# A nanobody at the surface of a bacterial HIT domain

The starting design was a nanobody (VHH) of 115 residues, modelled against a bacterial HIT domain-containing protein. All structures and outcomes were determined computationally, and none was measured by experiment.

Target sequence: MPIDATLPYDDANIFARILRGEIPCTRVYEDDHALAFNDINPQAPHHVLVIPTGRYVSWDDFSANASDAEISGFVRAVGAVARAAGLVEPGYRLLANVGGDAHQEVPHLHVHIFGGRPLGPMLAR

Starting nanobody: QVQLQESGGGLVQPGGSLRLSCAASGSISSFLGIGWYRQPPGKQREWVATITSGGSTNYADSVKGRFAISRDNAKNTVYLQMNDLKPEDTAVYYCNAFTYSSESWGQGTQVTVSS

Predicted structure:
């Protein structure tokens, strides 16, 4: 079910629980600004989620309210994960869903990295 | 919405064992994971253990080596085996089933560890 991404940050969301160590995950990258882990239901041969360690509901919340250091650290982490997975040469897709029309399901900013096969063209509408 | 029902709580002496059950009204394989939380008297609810749909488990440091979480998909039930119980394990124990965007809580079952 999509979430209302305009509500205040809820510390009970599953990505906050992952950050606290309550839910096990396959971690592939971690620093002060970001945690990256494999999606439990992968949609491509490489399907990694990258989340900021800070309490941001969405890309909109993050881009408006995060510090320069948090933004820089998070963006660099996303790039580092894609490079470590060998995805630069073949190419990959970054995706962040915001709110209901994009079917955002978790109220904590997460960037998907998809790769490892041809991914098809962008959404048709 | 899936409903959760905890059972198996009770009064036990220190060093004793209990097995808690969390029965779901629907398939537990539809959740990303199921966890146990507890609320000690006068304290905030705290995480105890989690089992994912893929079978991975994790435990709070205070219960590692003493508690074991498991699942039976055919019975739509998750278990918490609690061994070597201590007075500080006294709490109401809740199960929690979660997806990406939603969660369900049970009503809780009381565990009291006392001489």

Residues are numbered sequentially along each chain, without an antibody numbering scheme.

The nanobody met the target with CDR2, CDR3 and part of its framework. Framework residues Y37 and W47, together with T50, T52, S56 and N58 of CDR2, lay against the target loop running from G21 to P24. In CDR3, N96 and E103 reached the target's helical residue R17, while F98 rested on target I14 and I23. The binder's Y100 touched target I14, E105 and V106 and hydrogen-bonded to target D39. Its neighbour S101 bonded to the backbone of target M1.

## CDR3 along the target's helix and loops

The first design combined F98->L and E103->Y in CDR3, and the modelled interface deteriorated sharply. Leucine offered less surface than the ring that had covered target I14 and I23, and tyrosine could not replace the salt bridge to target R17. The variant could not be placed reliably on the target, so these explanations were inferences from the old contacts.

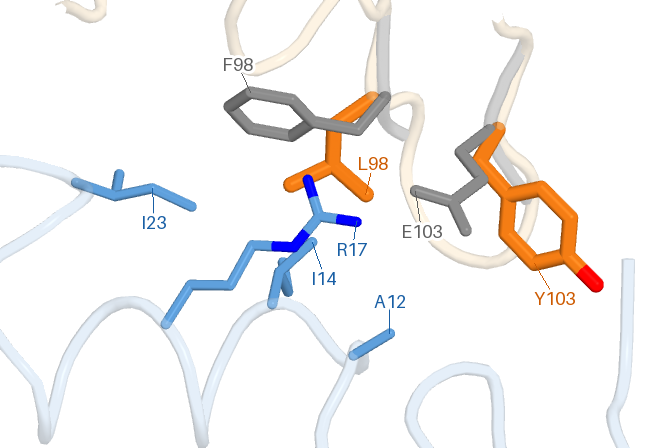
F98->L and E103->Y near target I14, R17 and I23, with the variant laid onto the earlier pose, old side chains in gray, new ones in orange and target residues in blue. Each close-up shows one of several predicted models, with close polar atoms joined by dashes; the text counts only contacts that most of the models share.

Pairing Y100->R with E103->S gave a far poorer predicted binder than the start. It too had no dependable pose. The design gave up both the aromatic ring beside target I14 and V106 and the negative charge facing target R17, and the cost could not be divided between them.

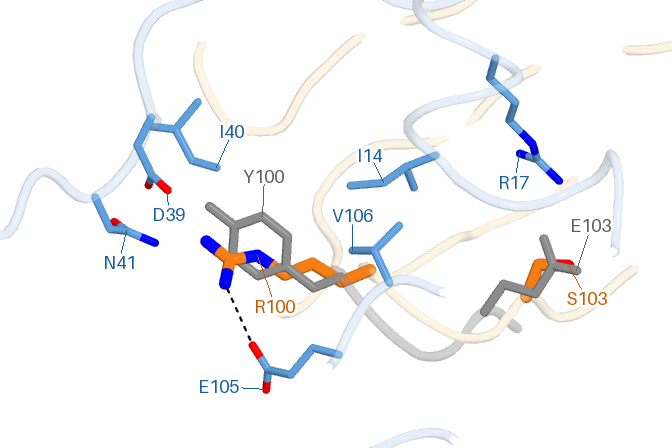
Y100->R and E103->S, shown with target I14, R17, D39, E105 and V106.

T52->N in CDR2, made together with Y100->V, was disfavored by the calculation. Valine is too short to reach as tyrosine did and has no group that could bond to target D39. Asparagine put a more polar side chain where threonine had touched target P24. Either might have mattered, but the position of this variant was too uncertain to tell.

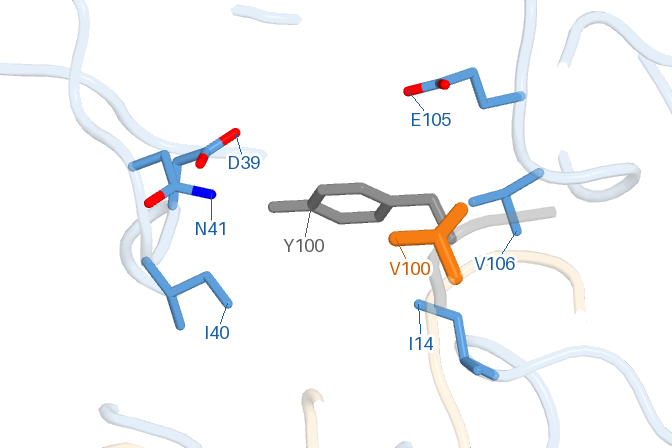
Y100->V among target I14, D39, E105 and V106.

## Around target R17 and the neighbouring loop

With T52->I and N96->D, the modelled interface improved, and this became the best design so far. At binder position 96, a hydrogen bond to target R17 became a salt bridge, as expected when an acid of nearly the same shape replaces an amide beside an arginine. The new I52 rested on target I23, whereas threonine had touched P24.

The binder's Y37 also gained a hydrogen bond to target R17 and its L32 reached target I14, while its T50 and S56 lost packing against the loop. Both the added charge and the more hydrophobic contact were plausible contributors, and both substitutions were carried forward.

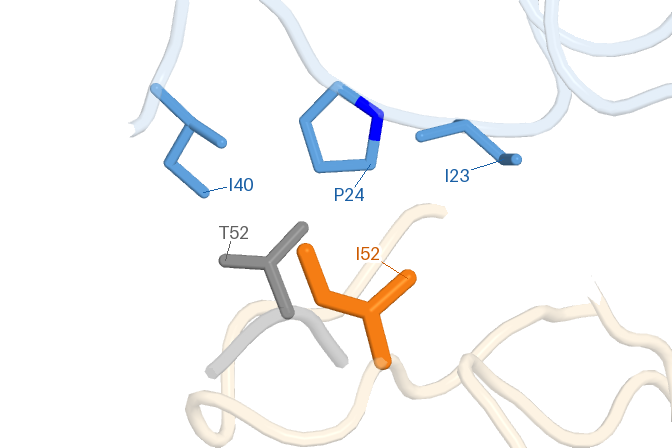
T52->I beside target I23, P24 and I40.

On that background, E103->D alone was superior by the score and was kept. Aspartate preserved the salt bridge to target R17 with a side chain one carbon shorter, and it no longer touched target A12. In CDR2, T50 regained target I23, and I52 and S56 met target P24. In exchange, the binder's L32 left target I14, and its Y37 lost hydrogen bonds to target R17 and E22. The shorter acid may have let the nanobody hold the arginine while settling more closely onto the loop.

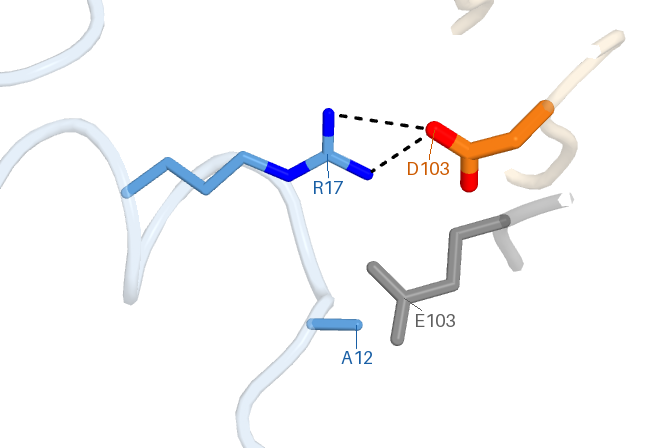
E103->D with target A12 and R17.

The next design restored both original residues through D96->N and D103->E, and it was inferior by the score to the best design so far. Glutamate still formed a salt bridge with target R17, but position 96 fell back to a hydrogen bond, and the binder's Y100 lost its packing on target E105. The result was consistent with a preference for two short acids around the arginine.

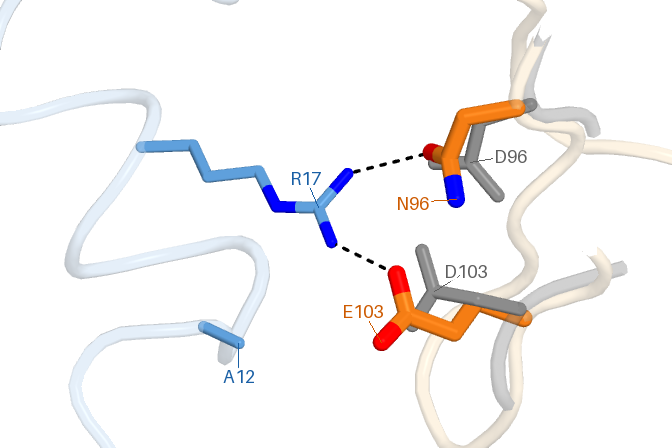
D96->N and D103->E, shown with target A12 and R17.

## The CDR3 tip between target I14, D39 and V106

T50->V with Y100->F made the modelled interface much worse. Each substitution removed a hydroxyl group. The binder's T50 had bonded to the backbone of target E22 and packed against I23 and P24, whereas valine only grazed that loop. Phenylalanine kept the ring contacts with target I14, E105 and V106 but lost the tyrosine's hydrogen bond, which by this stage went to target N41. Polar contacts probably mattered at one or both sites.

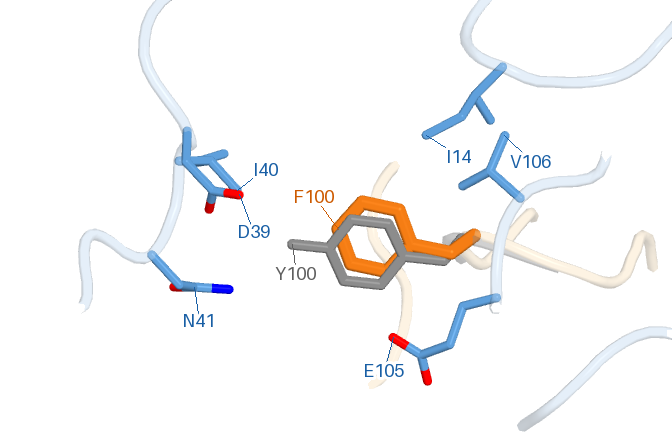
Y100->F surrounded by target I14, D39, N41, E105 and V106.

The calculation was next applied to Y100->P with D103->E, and it strongly disfavored the pair. Proline touched target I14 and made a backbone-to-backbone hydrogen bond with it, but it no longer reached target N41, E105 or V106. Glutamate kept the bridge to target R17 and again leaned on A12. The binder's Y37 gained hydrogen bonds, which evidently did not make up for the other changes.

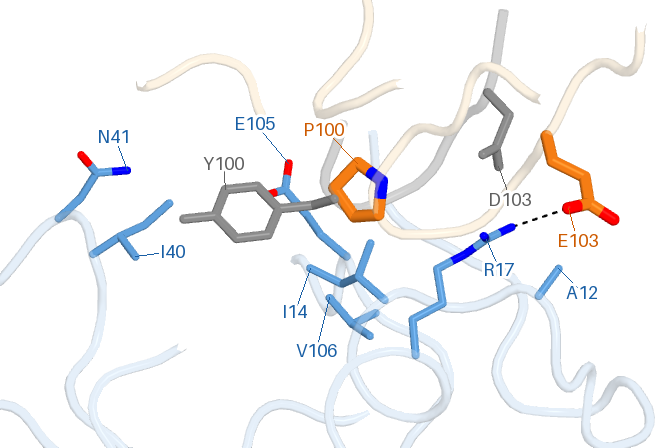
Y100->P and D103->E near target A12, I14, R17, N41 and V106.

T57->I in CDR2 together with Y100->R produced a better predicted binder, and both were carried forward. Arginine retained the packing on target I14, E105 and V106, and it formed a salt bridge with target D39 in place of the hydrogen bond to N41. Its long hydrocarbon stem and charged end seemed well matched to a partly hydrophobic site bordered by acids.

Binder position 57 hardly met target P24 before or after, so the contacts pointed toward R100, although no design separated the two substitutions. Arginine had fared badly earlier in the company of E103->S, when no acid faced target R17. A poor result for a pair therefore need not rule out each member.

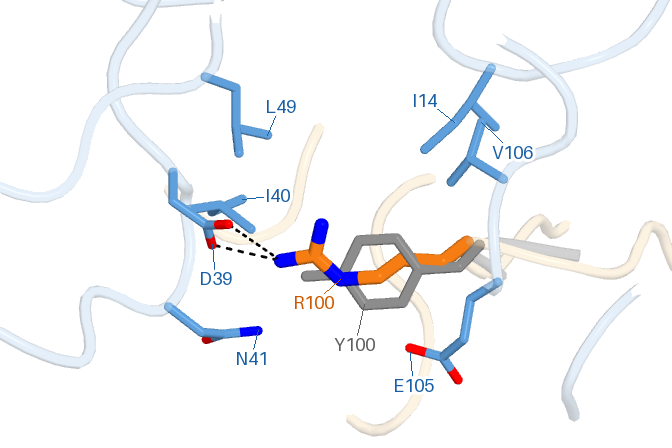
Y100->R with target I14, D39, N41, E105 and V106.

## CDR3 and CDR1 near target A12 and I14

D103->E was then made alone, and the modelled interface deteriorated greatly. The salt bridge to target R17 survived, and the longer side chain touched target A12. The binder's L32 and Y37 gained contacts, but its T50 lost packing on target I23, and I52 and S56 came away from target P24. This largely reversed the shift seen when aspartate was introduced, and it suggested that the length of one CDR3 side chain could affect how CDR2 sat.

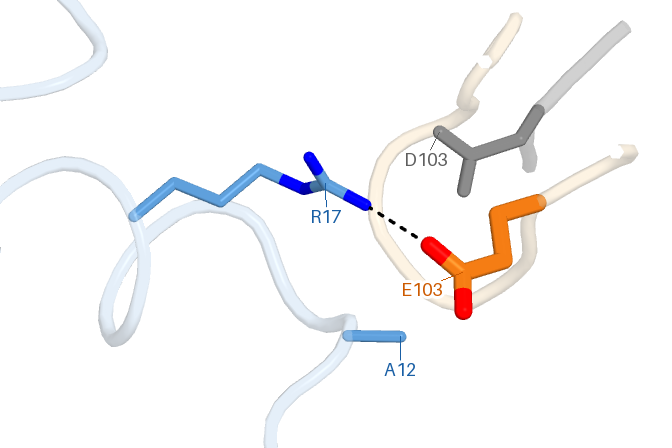
D103->E next to target A12 and R17.

A design carrying L32->V in CDR1 and T99->R in CDR3 was inferior by the score. Valine made firmer contact with target I14 than leucine had, while arginine, like the threonine before it, only brushed that residue and found no acidic partner. The binder's T50, I52 and S56 again lost packing on target I23 and P24, which may have outweighed the gains elsewhere.

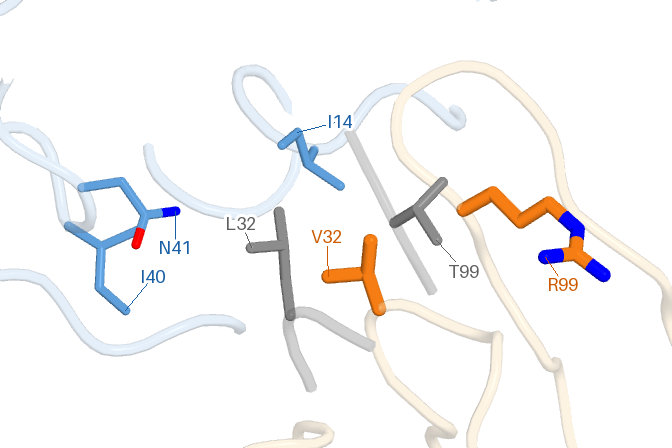
L32->V and T99->R with target I14, I40 and N41.

T99->K combined with R100->S gave a much poorer predicted binder. Lysine stayed at the margin of the interface. Serine touched target I14 and formed hydrogen bonds with the backbones of target I14 and E105, but the salt bridge to D39 and the packing on E105 and V106 were gone. The same CDR2 packing was lost as well. As with valine and proline, a short residue at position 100 appeared unable to span the site, though each had been tried alongside another substitution.

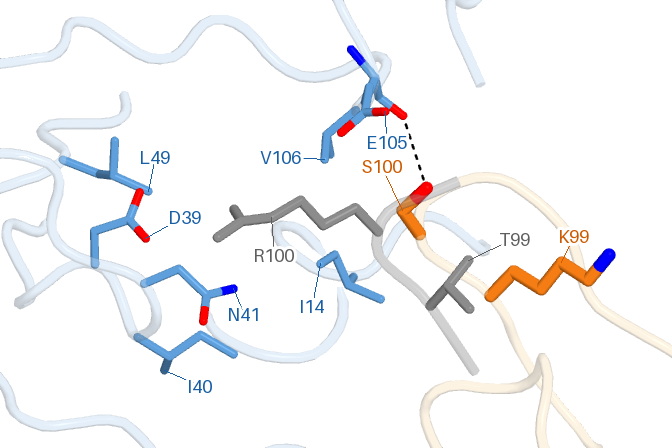
R100->S and T99->K among target I14, D39, E105 and V106.

## Backbone contacts at target M1 and G21

The single CDR3 substitution S101->N was strongly disfavored by the calculation. Serine had bonded to the backbone of target M1 and rested on target E105. Asparagine instead bonded to the E105 backbone and touched target I3 and P107, and the binder's R100 gained a salt bridge to target E105. These new contacts did not compensate, which suggested that the small serine and its bond to the target's N-terminus fitted particularly well.

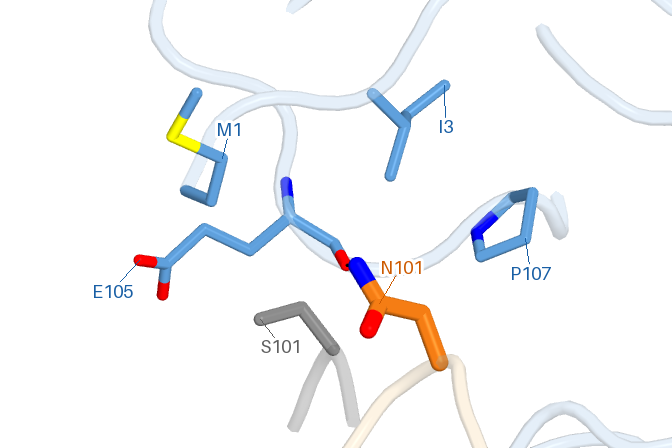
S101->N with target M1, I3, E105 and P107.

In CDR2, N58->M was, by the score, far inferior to the best design so far. Methionine lay against target G21 and P24 but could not reproduce the amide's hydrogen bond to the G21 backbone. Elsewhere, the binder's W47 gained a bond to the backbone of target E22, and its R100 lost packing on target E105. The simplest inference was that this exposed stretch of backbone needed a polar partner at position 58.

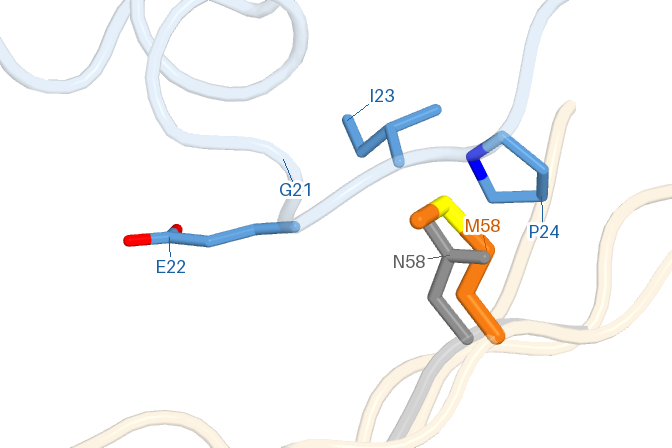
N58->M against the target loop from G21 to P24.

When F31->I in CDR1 was joined with S101->G, the modelled interface deteriorated markedly. Neither residue at position 31 made lasting contact with the target, so the contacts could not explain any effect there. Glycine lost the hydrogen bond to target M1, scarcely reached target E105 and may also have loosened CDR3. Both replacements tried for S101 thus shared the loss of the same backbone bond.

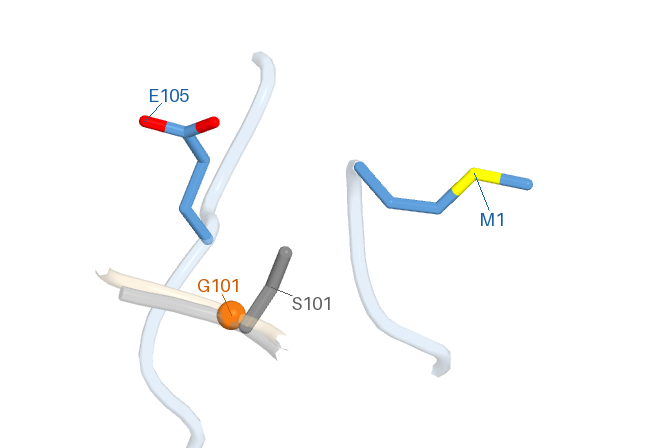
S101->G beside target M1 and E105.

## The side chains facing target R17

D96->Y with D103->F yielded a far poorer predicted binder. Both salt bridges to target R17 were given up for bulky, uncharged rings, and no trustworthy pose emerged. Aromatic side chains can stack against arginine, but nothing here suggested that they could stand in for the acids.

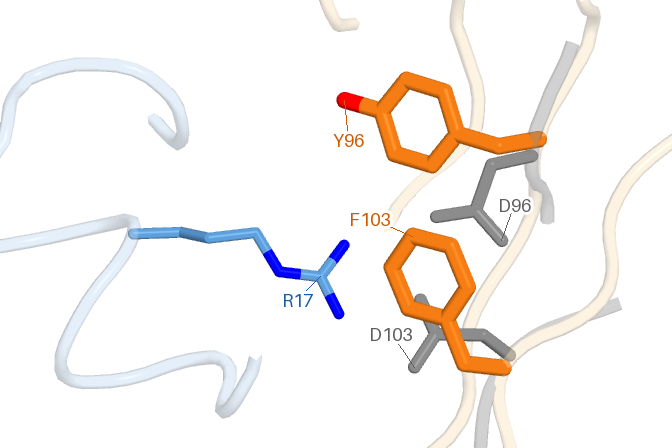
D96->Y and D103->F around target R17, with the variant laid onto the earlier design's pose.

D103->S on its own was disfavored by the calculation. Serine still hydrogen-bonded to target R17, and the binder's Y37 gained a bond to target E22, but the charge pairing at position 103 was lost. The setback was smaller than with glutamate on the same background, and the CDR2 packing stayed in place. Both a short side chain and a negative charge seemed to count, and only aspartate supplied them together.

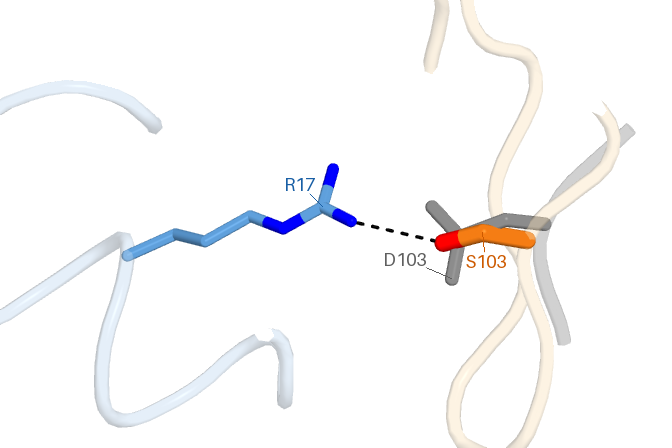
D103->S facing target R17.

## The interface as a whole

The best design overall carried T52->I, T57->I, N96->D, Y100->R and E103->D. It was a far better predicted binder than the starting nanobody, and its interface was modelled with confidence.

Final nanobody: QVQLQESGGGLVQPGGSLRLSCAASGSISSFLGIGWYRQPPGKQREWVATIISGGSINYADSVKGRFAISRDNAKNTVYLQMNDLKPEDTAVYYCDAFTRSSDSWGQGTQVTVSS

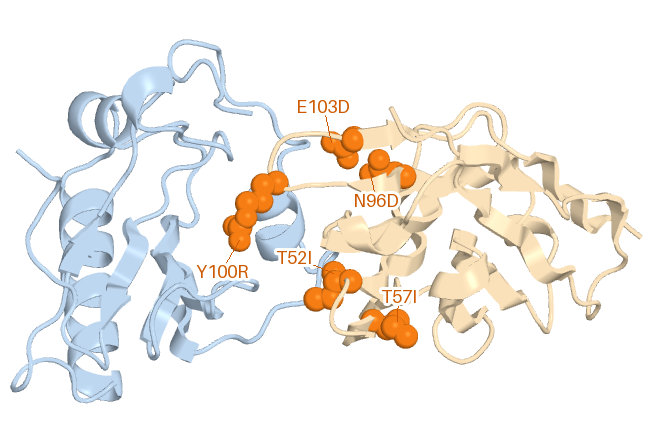
The whole final complex, with the target in pale blue, the binder in pale orange and the side chains that differ from the start as orange spheres.

In CDR3, the predictions favored aspartates at binder positions 96 and 103, both paired with target R17. At position 100, the preferred design had a long, positively charged side chain that lay along target I14, E105 and V106 and reached D39. It also kept the aromatic F98 over target I14 and I23, and the small S101 bonded to the backbone of target M1.

In CDR2, the predictions favored polar side chains toward the target's backbone, with T50 bonding to target E22 and N58 to target G21, while I52 and S56 rested on target P24. The binder's I57 had no evident role at the interface.

The changes to avoid, by these calculations, were lengthening or neutralizing the acid at 103, putting aromatic rings in place of the acid pair, shortening residue 100, and removing the hydrogen bonds made by residues 50, 58 and 101. Several of these were tested only in pairs, so the evidence was most direct at positions 58, 101 and 103. Overall, the predictions favored a binder that paired its charges with target R17 and D39 while keeping CDR2 seated on the target loop from G21 to P24.